Nanobody mutations against the sulfur carrier protein ThiS

The starting nanobody covered a patch of strands and loops on the bacterial sulfur carrier protein ThiS, where small, mostly nonpolar residues lie among a few glutamates.

Target sequence: MIRVVINGEEQSLERPLTVAEYVASLPVNRRWVAVARNGEVVPRHRWHEILIEEGDVVEVVRMVGGGAPRDGTMVVESRGPDQPTGGERV

Starting nanobody: QVQLQESGGGLVQPGGSLRLSCAASGSTSGIYLMGWYRQDPGKGRELVALILGSGRPLYAGSVKGRFTISRDNAKNTVYLEMSSLKPEDTAVYYCNAQASLGGGRDEEFWGQGTQVTVSS

Predicted complex (target, then binder):
């Protein structure tokens, strides 16, 4: 078990995960999210090699607009019933 | 309709400092995210820094520890304080804002860009 803060809330993960593994576990469209660890954005091409470990502070942010890669809005919390979803615009 | 006006770019020696400003005007009530991107000729725009609605800053690894993003909500203005500048920081810097239109629609706005050149 490791303890982390994700989008401002404490959570426990069973083990250290790569960013790719963690994002795959979320109900998000991976094409439209950016991830930061400890205040630093993790580039998409490094998601498979960068681990989320004990004590990390992670932000998962939804991006909009016309260019990949784009980084932007806090998506995980924004994907509630009343929030915009990815895939409606290019 | 949001308009973004950047200022503060220029020529500076390696190791120097600059402060960029981005003032938002118009229909700014829907803005929930602002940030800075930069672009080399012939390449796509690269994220430099974001400031989240919570006020949390996020940085690209290449600038973390050297750049500071901040926001003055009363002025709808975002700042990028750049220190320990390196030649590889040379680029056109663009301000970006994202605004909610509701109903799953967001809109993105860009400034015109300000040139930062780091050279001896």
């Amino acid at each position: 078990m490791i303890r982390v803060v994700i989008n401002g809330e404490e959570q426990s993960l069973e083990r250290p995960l790569t960013v790719a593994e963690y994002v795959a576990s979320l109900p998000v469209n991976r094409r439209w999210v950016a991830v930061a660890r400890n205040g630093e954005v993790v580039p998409r091409h490094r998601w498979h090699e960068i681990l989320i470990e004990e004590g990390d502070v992670v932000e998962v942010v939804r991006m909009v607009g016309g260019g990949a890669p784009r980084d932007g809005t806090m998506v995980v919390e924004s994907r509630g019933p009343d929030q915009p979803t990815g895939g409606e615009r290019v | 309709q949001v308009q973004l006006q950047e200022s503060g770019g220029g020529l500076v020696q390696p190791g120097g400092s600059l402060r960029l400003s981005c003032a938002a005007s118009g229909s700014t009530s829907g803005i929930y995210l602002m940030g800075w991107y930069r672009q080399d000729p012939g390449k796509g725009r690269e994220l430099v820094a974001l400031i989240l609605g919570s006020g949390r800053p996020l940085y690209a690894g290449s600038v973390k520890g050297r750049f500071t993003i901040s926001r003055d909500n009363a002025k709808n203005t975002v700042y990028l304080e750049m220190s320990s500048l390196k030649p590889e920081d040379t680029a056109v810097y663009y301000c970006n804002a994202q605004a909610s239109l509701g109903g799953g629609r967001d809109e993105e706005f860009w400034g015109q860009g300000t040139q930062v050149t780091v050279s001896s």

Residues are numbered sequentially along each chain, without an antibody numbering scheme. All structures and binding outcomes here were computed, and none was tested by experiment. Each trial was compared with the template, the best design up to that point, and every mutation was in the binder.

Trial 1. L58N replaced a CDR2 leucine that lay against target A36, G39 and E59. Predicted binding was greatly reduced, and the template stayed. No reliable binding mode emerged. Alanine and glycine offer a shallow, nonpolar surface, which a shorter, polar asparagine probably covered poorly.

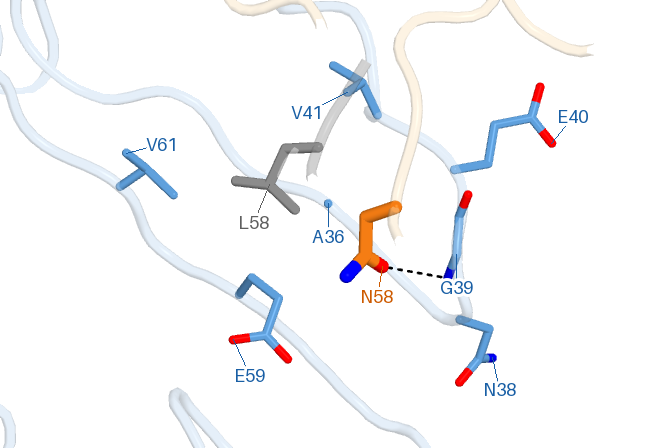
L58N near target A36, G39 and E59, with the old side chain gray, the new one orange and target residues blue. Here and below, any dashes link polar atoms that lie close in one sampled model; the text counts only contacts that most of the models share.

Trial 2. L33V/L58F/D106L changed a residue in each CDR. L33 had grazed target D71, L58 had covered A36, G39 and E59, and D106 had touched V64. The variant ranked far worse and was dropped. It could not be placed reliably on the target, so the responsible mutation remained unknown.

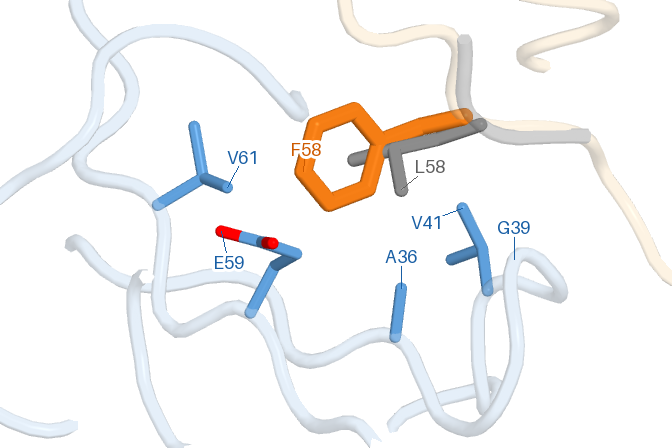
L58F beside target A36, G39 and E59.

Trial 3. G104N/E107A/E108L altered CDR3, where G104 had brushed target P84 and T85, E107 had lacked a lasting contact, and E108 had rested on G65. Predicted binding was improved, and this became the template. In a shifted pose, L108 met target V64, A107 grazed V64 and V76, and N104 had no stable partner. Binder L33 also gained contact with target V61, and binder Q98 hydrogen-bonded to the backbone of R62. Shedding two charges may have suited this valine-rich surface, but no mutation could be credited alone.

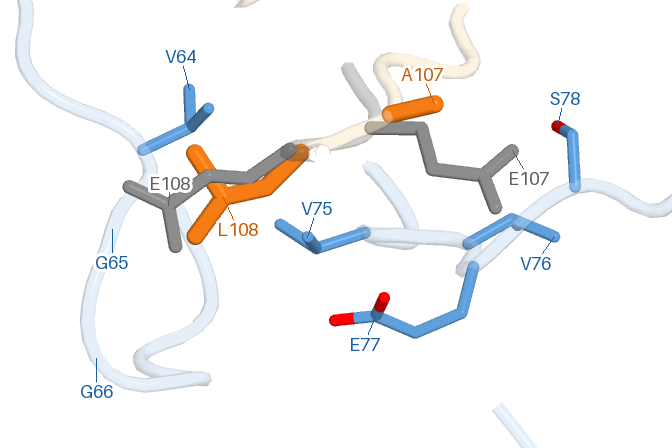
E108L and E107A near target V64, G65 and V76.

Trial 4. Y59F/N104R/R105H combined CDR2 and CDR3 mutations. Y59 had formed main-chain hydrogen bonds with target G39 and V41, N104 had been free, and R105 had skimmed V76. Predicted binding was essentially unchanged, so the template was kept. F59 preserved both bonds, which need no tyrosine hydroxyl, and neither R104 nor H105 found a lasting partner. The pose shifted, and binder L50 lost contact with target M63.

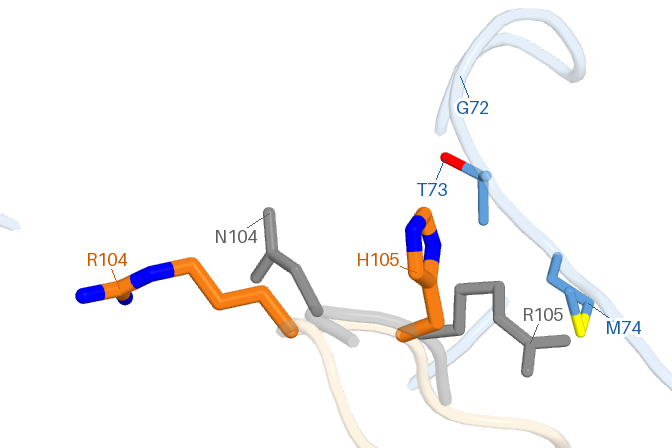
N104R and R105H with target G72, T73 and M74.

Trial 5. In R56K/P57G/D106E, the original R56 had formed a salt bridge with target E59, and P57 had brushed G39. D106 had by now been bridging to R62, touching V64 and pairing with the V76 backbone. The variant ranked better and took over as template. Both charges were conserved and all those contacts persisted, leaving the gain unexplained. Glutamate's longer reach or glycine's flexibility may have eased the fit.

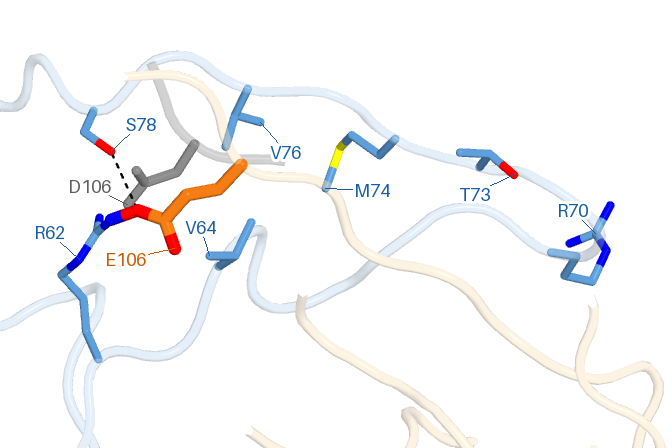
D106E among target R62, V64 and V76.

Trial 6. L108E restored the starting glutamate in place of a leucine that had touched target V64 and paired with the M74 backbone. The ranking hardly moved, and leucine was retained. E108 kept the backbone bond but lost V64, while binder Q98 lost its bond to target R62. Leucine here was apparently dispensable, and unlikely to explain trial 3 by itself.

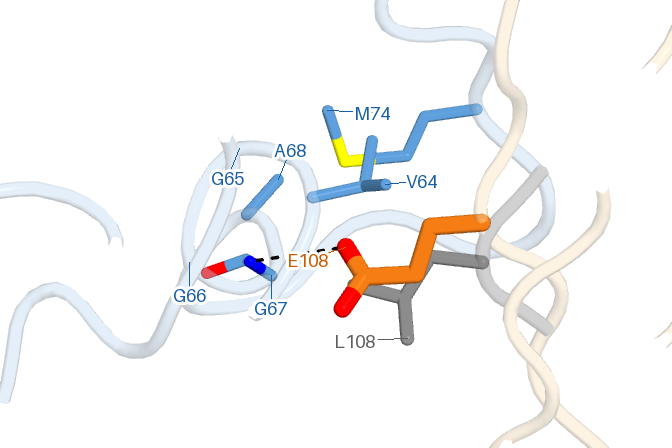
L108E near target V64, G65 and M74.

Trial 7. K56N/L58H/N104Y replaced the lysine bridging to target E59, the leucine over A36, G39 and E59, and an asparagine now bonded to S78 through the backbone. This was a much poorer predicted binder and was set aside. No dependable pose was found. Removing a positive charge and making position 58 more polar plausibly weakened the CDR2 patch, though N104Y may have contributed.

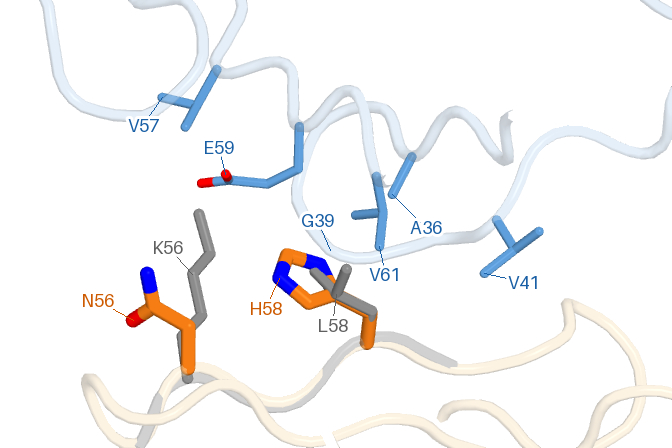
L58H and K56N by target A36, G39 and E59.

Trial 8. L108R put a long, positive side chain where leucine had touched target V64 and bonded to the M74 backbone. The mutation was expected to hurt binding severely and was not kept. The model gave no convincing complex. Since glutamate had been tolerated, losing leucine was an unlikely explanation; arginine's length or positive charge was the likelier cause.

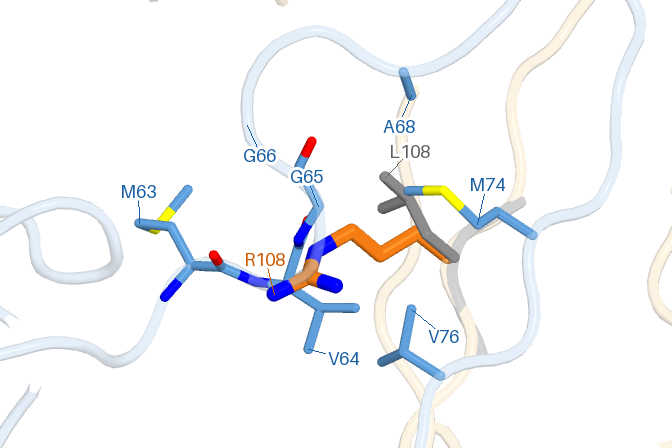
L108R with target V64, M74 and V76.

Trial 9. Y59W enlarged the CDR2 aromatic residue whose main chain had bonded to target G39 and V41. It was expected to help binding and entered the template. W59 kept both bonds and added contact with G39 and E40. Framework residue K64 of the binder exchanged its N38 backbone bond and its packing against E40 for a salt bridge with E40. The broad indole probably covered this target loop more fully than the smaller rings of tyrosine or phenylalanine.

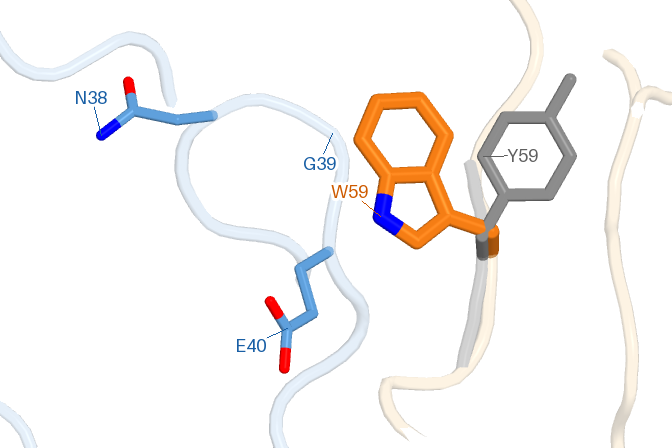
Y59W beside target N38, G39 and E40.

Trial 10. Q98Y/L101D/A107Y returned to CDR3. Q98 had hydrogen-bonded to the backbone of target R62 and V64 and touched M63 and V64, L101 had rested on V75, and A107 had grazed T73 through V75. The variant ranked about level with the template, which stayed. Y98 retained only M63, D101 had no lasting contact, and Y107 met V76. As the pose shifted, binder N104 paired with the target backbone at M74, and L108 paired at V76 and traded V64 for E77. The new contacts seemingly offset the losses.

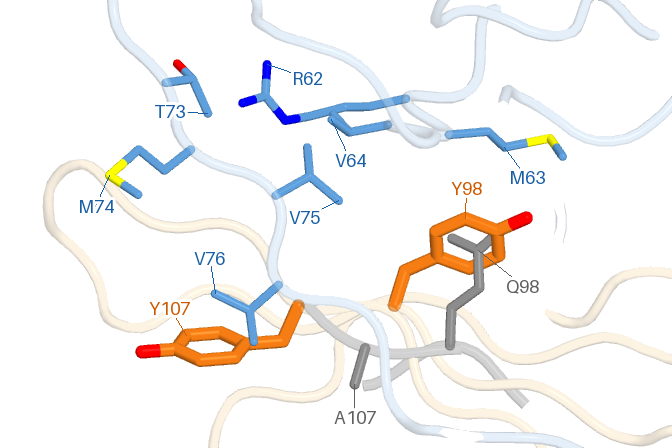
Q98Y and A107Y near target R62, M63, V64 and V76.

Trial 11. L58F/A107Y/L108D replaced the leucine covering target A36, G39 and E59, the alanine grazing T73 through V75, and the leucine contacting V64 and M74. Predicted binding fell sharply, and the variant was discarded. F58 kept its neighbors, Y107 only brushed V64, and D108 touched V64 without the M74 bond. In the shifted pose, binder Q98 and E106 lost their bonds to the target backbone at R62 and V76. Disrupted CDR3 pairing was a plausible cause, though no single mutation could be blamed.

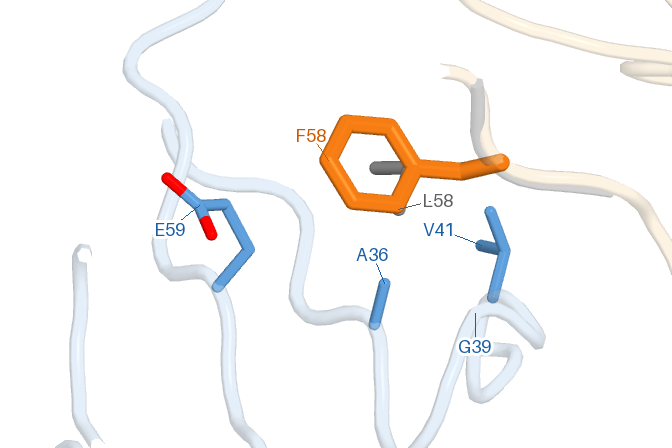
L58F over target A36, G39 and E59.

Trial 12. L33Q/L52M/L58T exchanged three leucines: L33 on target V61 and M63, L52 on E59 and V61, and L58 on A36, G39 and E59. The result ranked far below the template and was not adopted. Q33 traded its nonpolar contacts for a bond to the R62 backbone, M52 lost V61, and T58 lost G39. The pose shifted, and binder E106 unpaired from target V76. One added hydrogen bond probably could not repay so much lost packing.

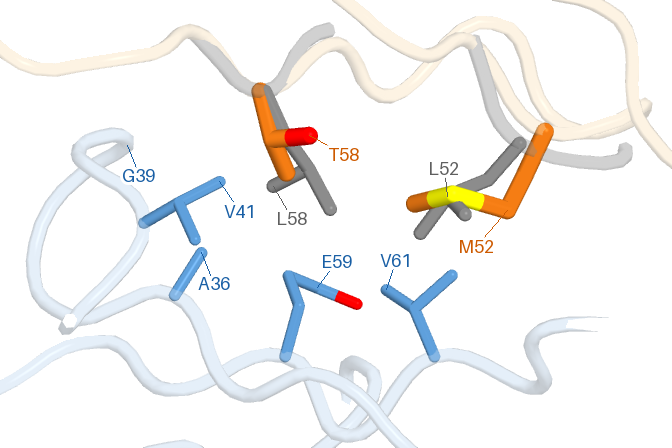
L58T and L52M near target A36, G39, E59 and V61.

Trial 13. L52K/R105I/F109E changed residues that had touched target E59 and V61, skimmed V75 through E77, and rested on T73, respectively. Predicted binding was strongly reduced, leaving the template in place. The nanobody took a different pose, with K52 bridging to E59, I105 against N7 and V61, and E109 unengaged. Charging two nonpolar contact residues may have undone the original arrangement despite the new salt bridge.

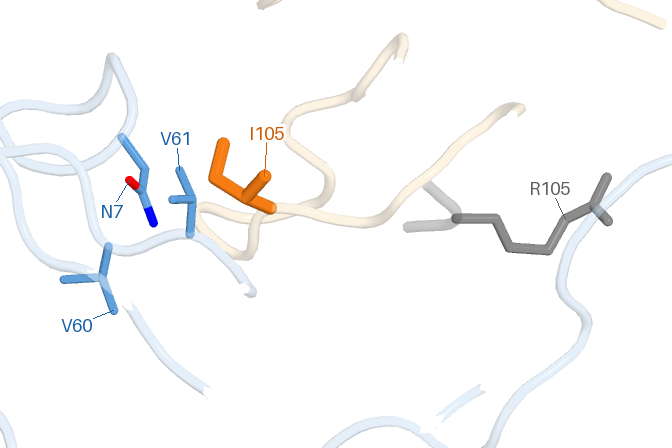
R105I beside target N7, V60 and V61.

Trial 14. L52H/K56Y/Q98M replaced the leucine on target E59 and V61, the lysine bridging to E59, and the glutamine bonded to the R62 and V64 backbone. The combination proved a far poorer predicted binder and was dropped. Its placement was uncertain. Tyrosine cannot supply lysine's charge, nor methionine glutamine's amide, and histidine is more polar than leucine, so any of the three could have mattered.

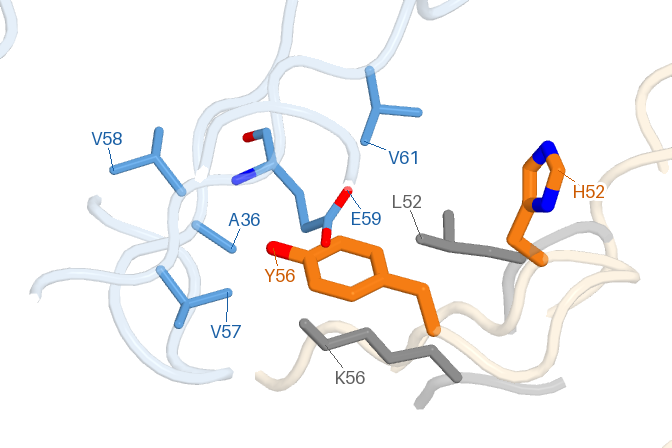
K56Y and L52H near target V57, E59 and V61.

Trial 15. L33F introduced an aromatic ring into CDR1, where leucine had contacted target V61 and M63. It ranked much worse, so leucine stayed. F33 kept only V61 and the pose shifted, separating binder L50 from target M63 and breaking the bond from binder E106 to target V76. Being nonpolar was evidently insufficient, and the rigid ring probably fitted badly.

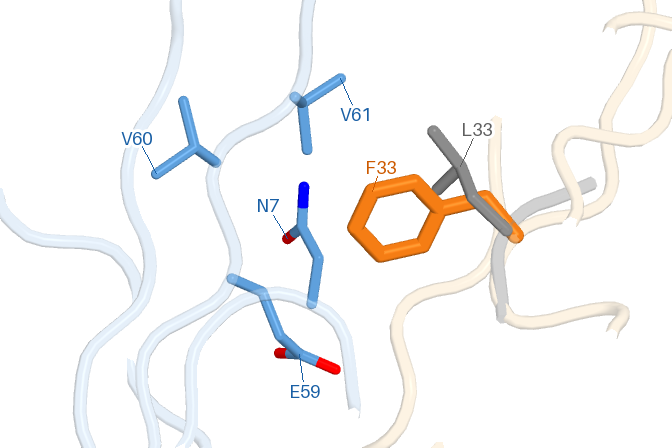
L33F near target N7, E59 and V61.

Trial 16. L33H placed a smaller, polar ring at the position where leucine had met target V61 and M63. It was expected to hurt binding greatly and was not carried forward. No trustworthy pose resulted. Together with L33F, this suggested that the site preferred a branched aliphatic side chain to a flat ring.

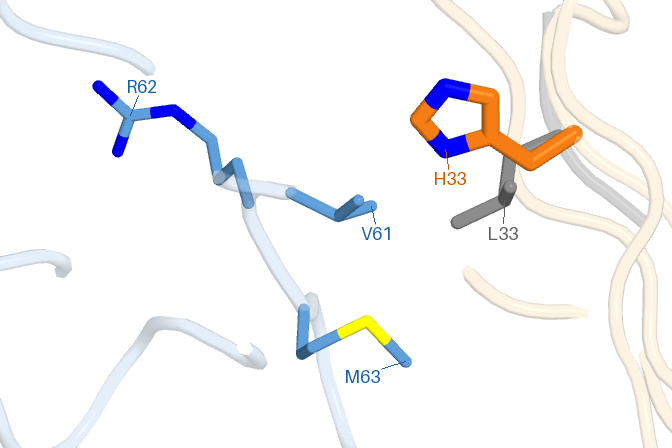
L33H beside target V61, R62 and M63.

The best design came from trial 9 and carried R56K/P57G/Y59W/G104N/D106E/E107A/E108L. It ranked far above the starting nanobody, and its interface was predicted with confidence.

Final nanobody: QVQLQESGGGLVQPGGSLRLSCAASGSTSGIYLMGWYRQDPGKGRELVALILGSGKGLWAGSVKGRFTISRDNAKNTVYLEMSSLKPEDTAVYYCNAQASLGGNREALFWGQGTQVTVSS

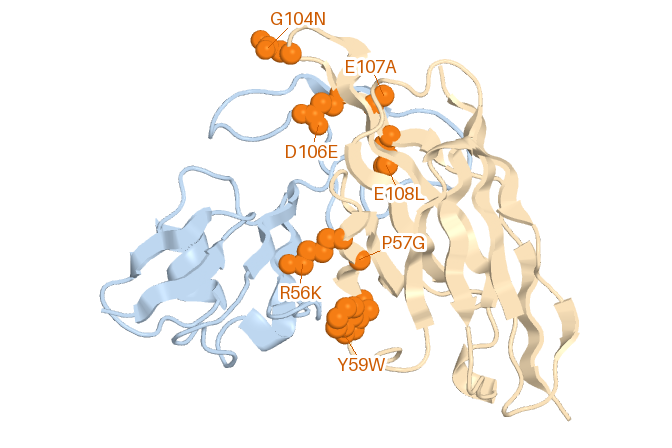
The whole final complex, with the target pale blue, the binder pale orange and side chains that differ from the start as orange spheres.

For this target, the predictions favored leucine at binder position 33, against target V61 and M63, and at 58, over A36, G39 and E59. Single mutations supported both choices, while the case for L52 on V61 rested only on combined mutations. Binder L47 and L50 added nonpolar contact with target V41 and M63. Tryptophan was favored at 59, pairing with the target backbone at G39 and V41 and covering G39 and E40. Positive side chains at binder 56 and 64 complemented target E59 and E40.

In CDR3, the favored design used Q98 to bond to the backbone of target R62 and V64, with nonpolar L101 and F109 on V75 and T73. Binder N104, E106 and L108 paired through the main chain with target S78, V76 and M74. This loop tolerated some variation, including glutamate at 108. The predictions argued against rings at 33, a small polar residue at 58, arginine at 108 and, less certainly, combinations that removed L52 or the positive charge at 56.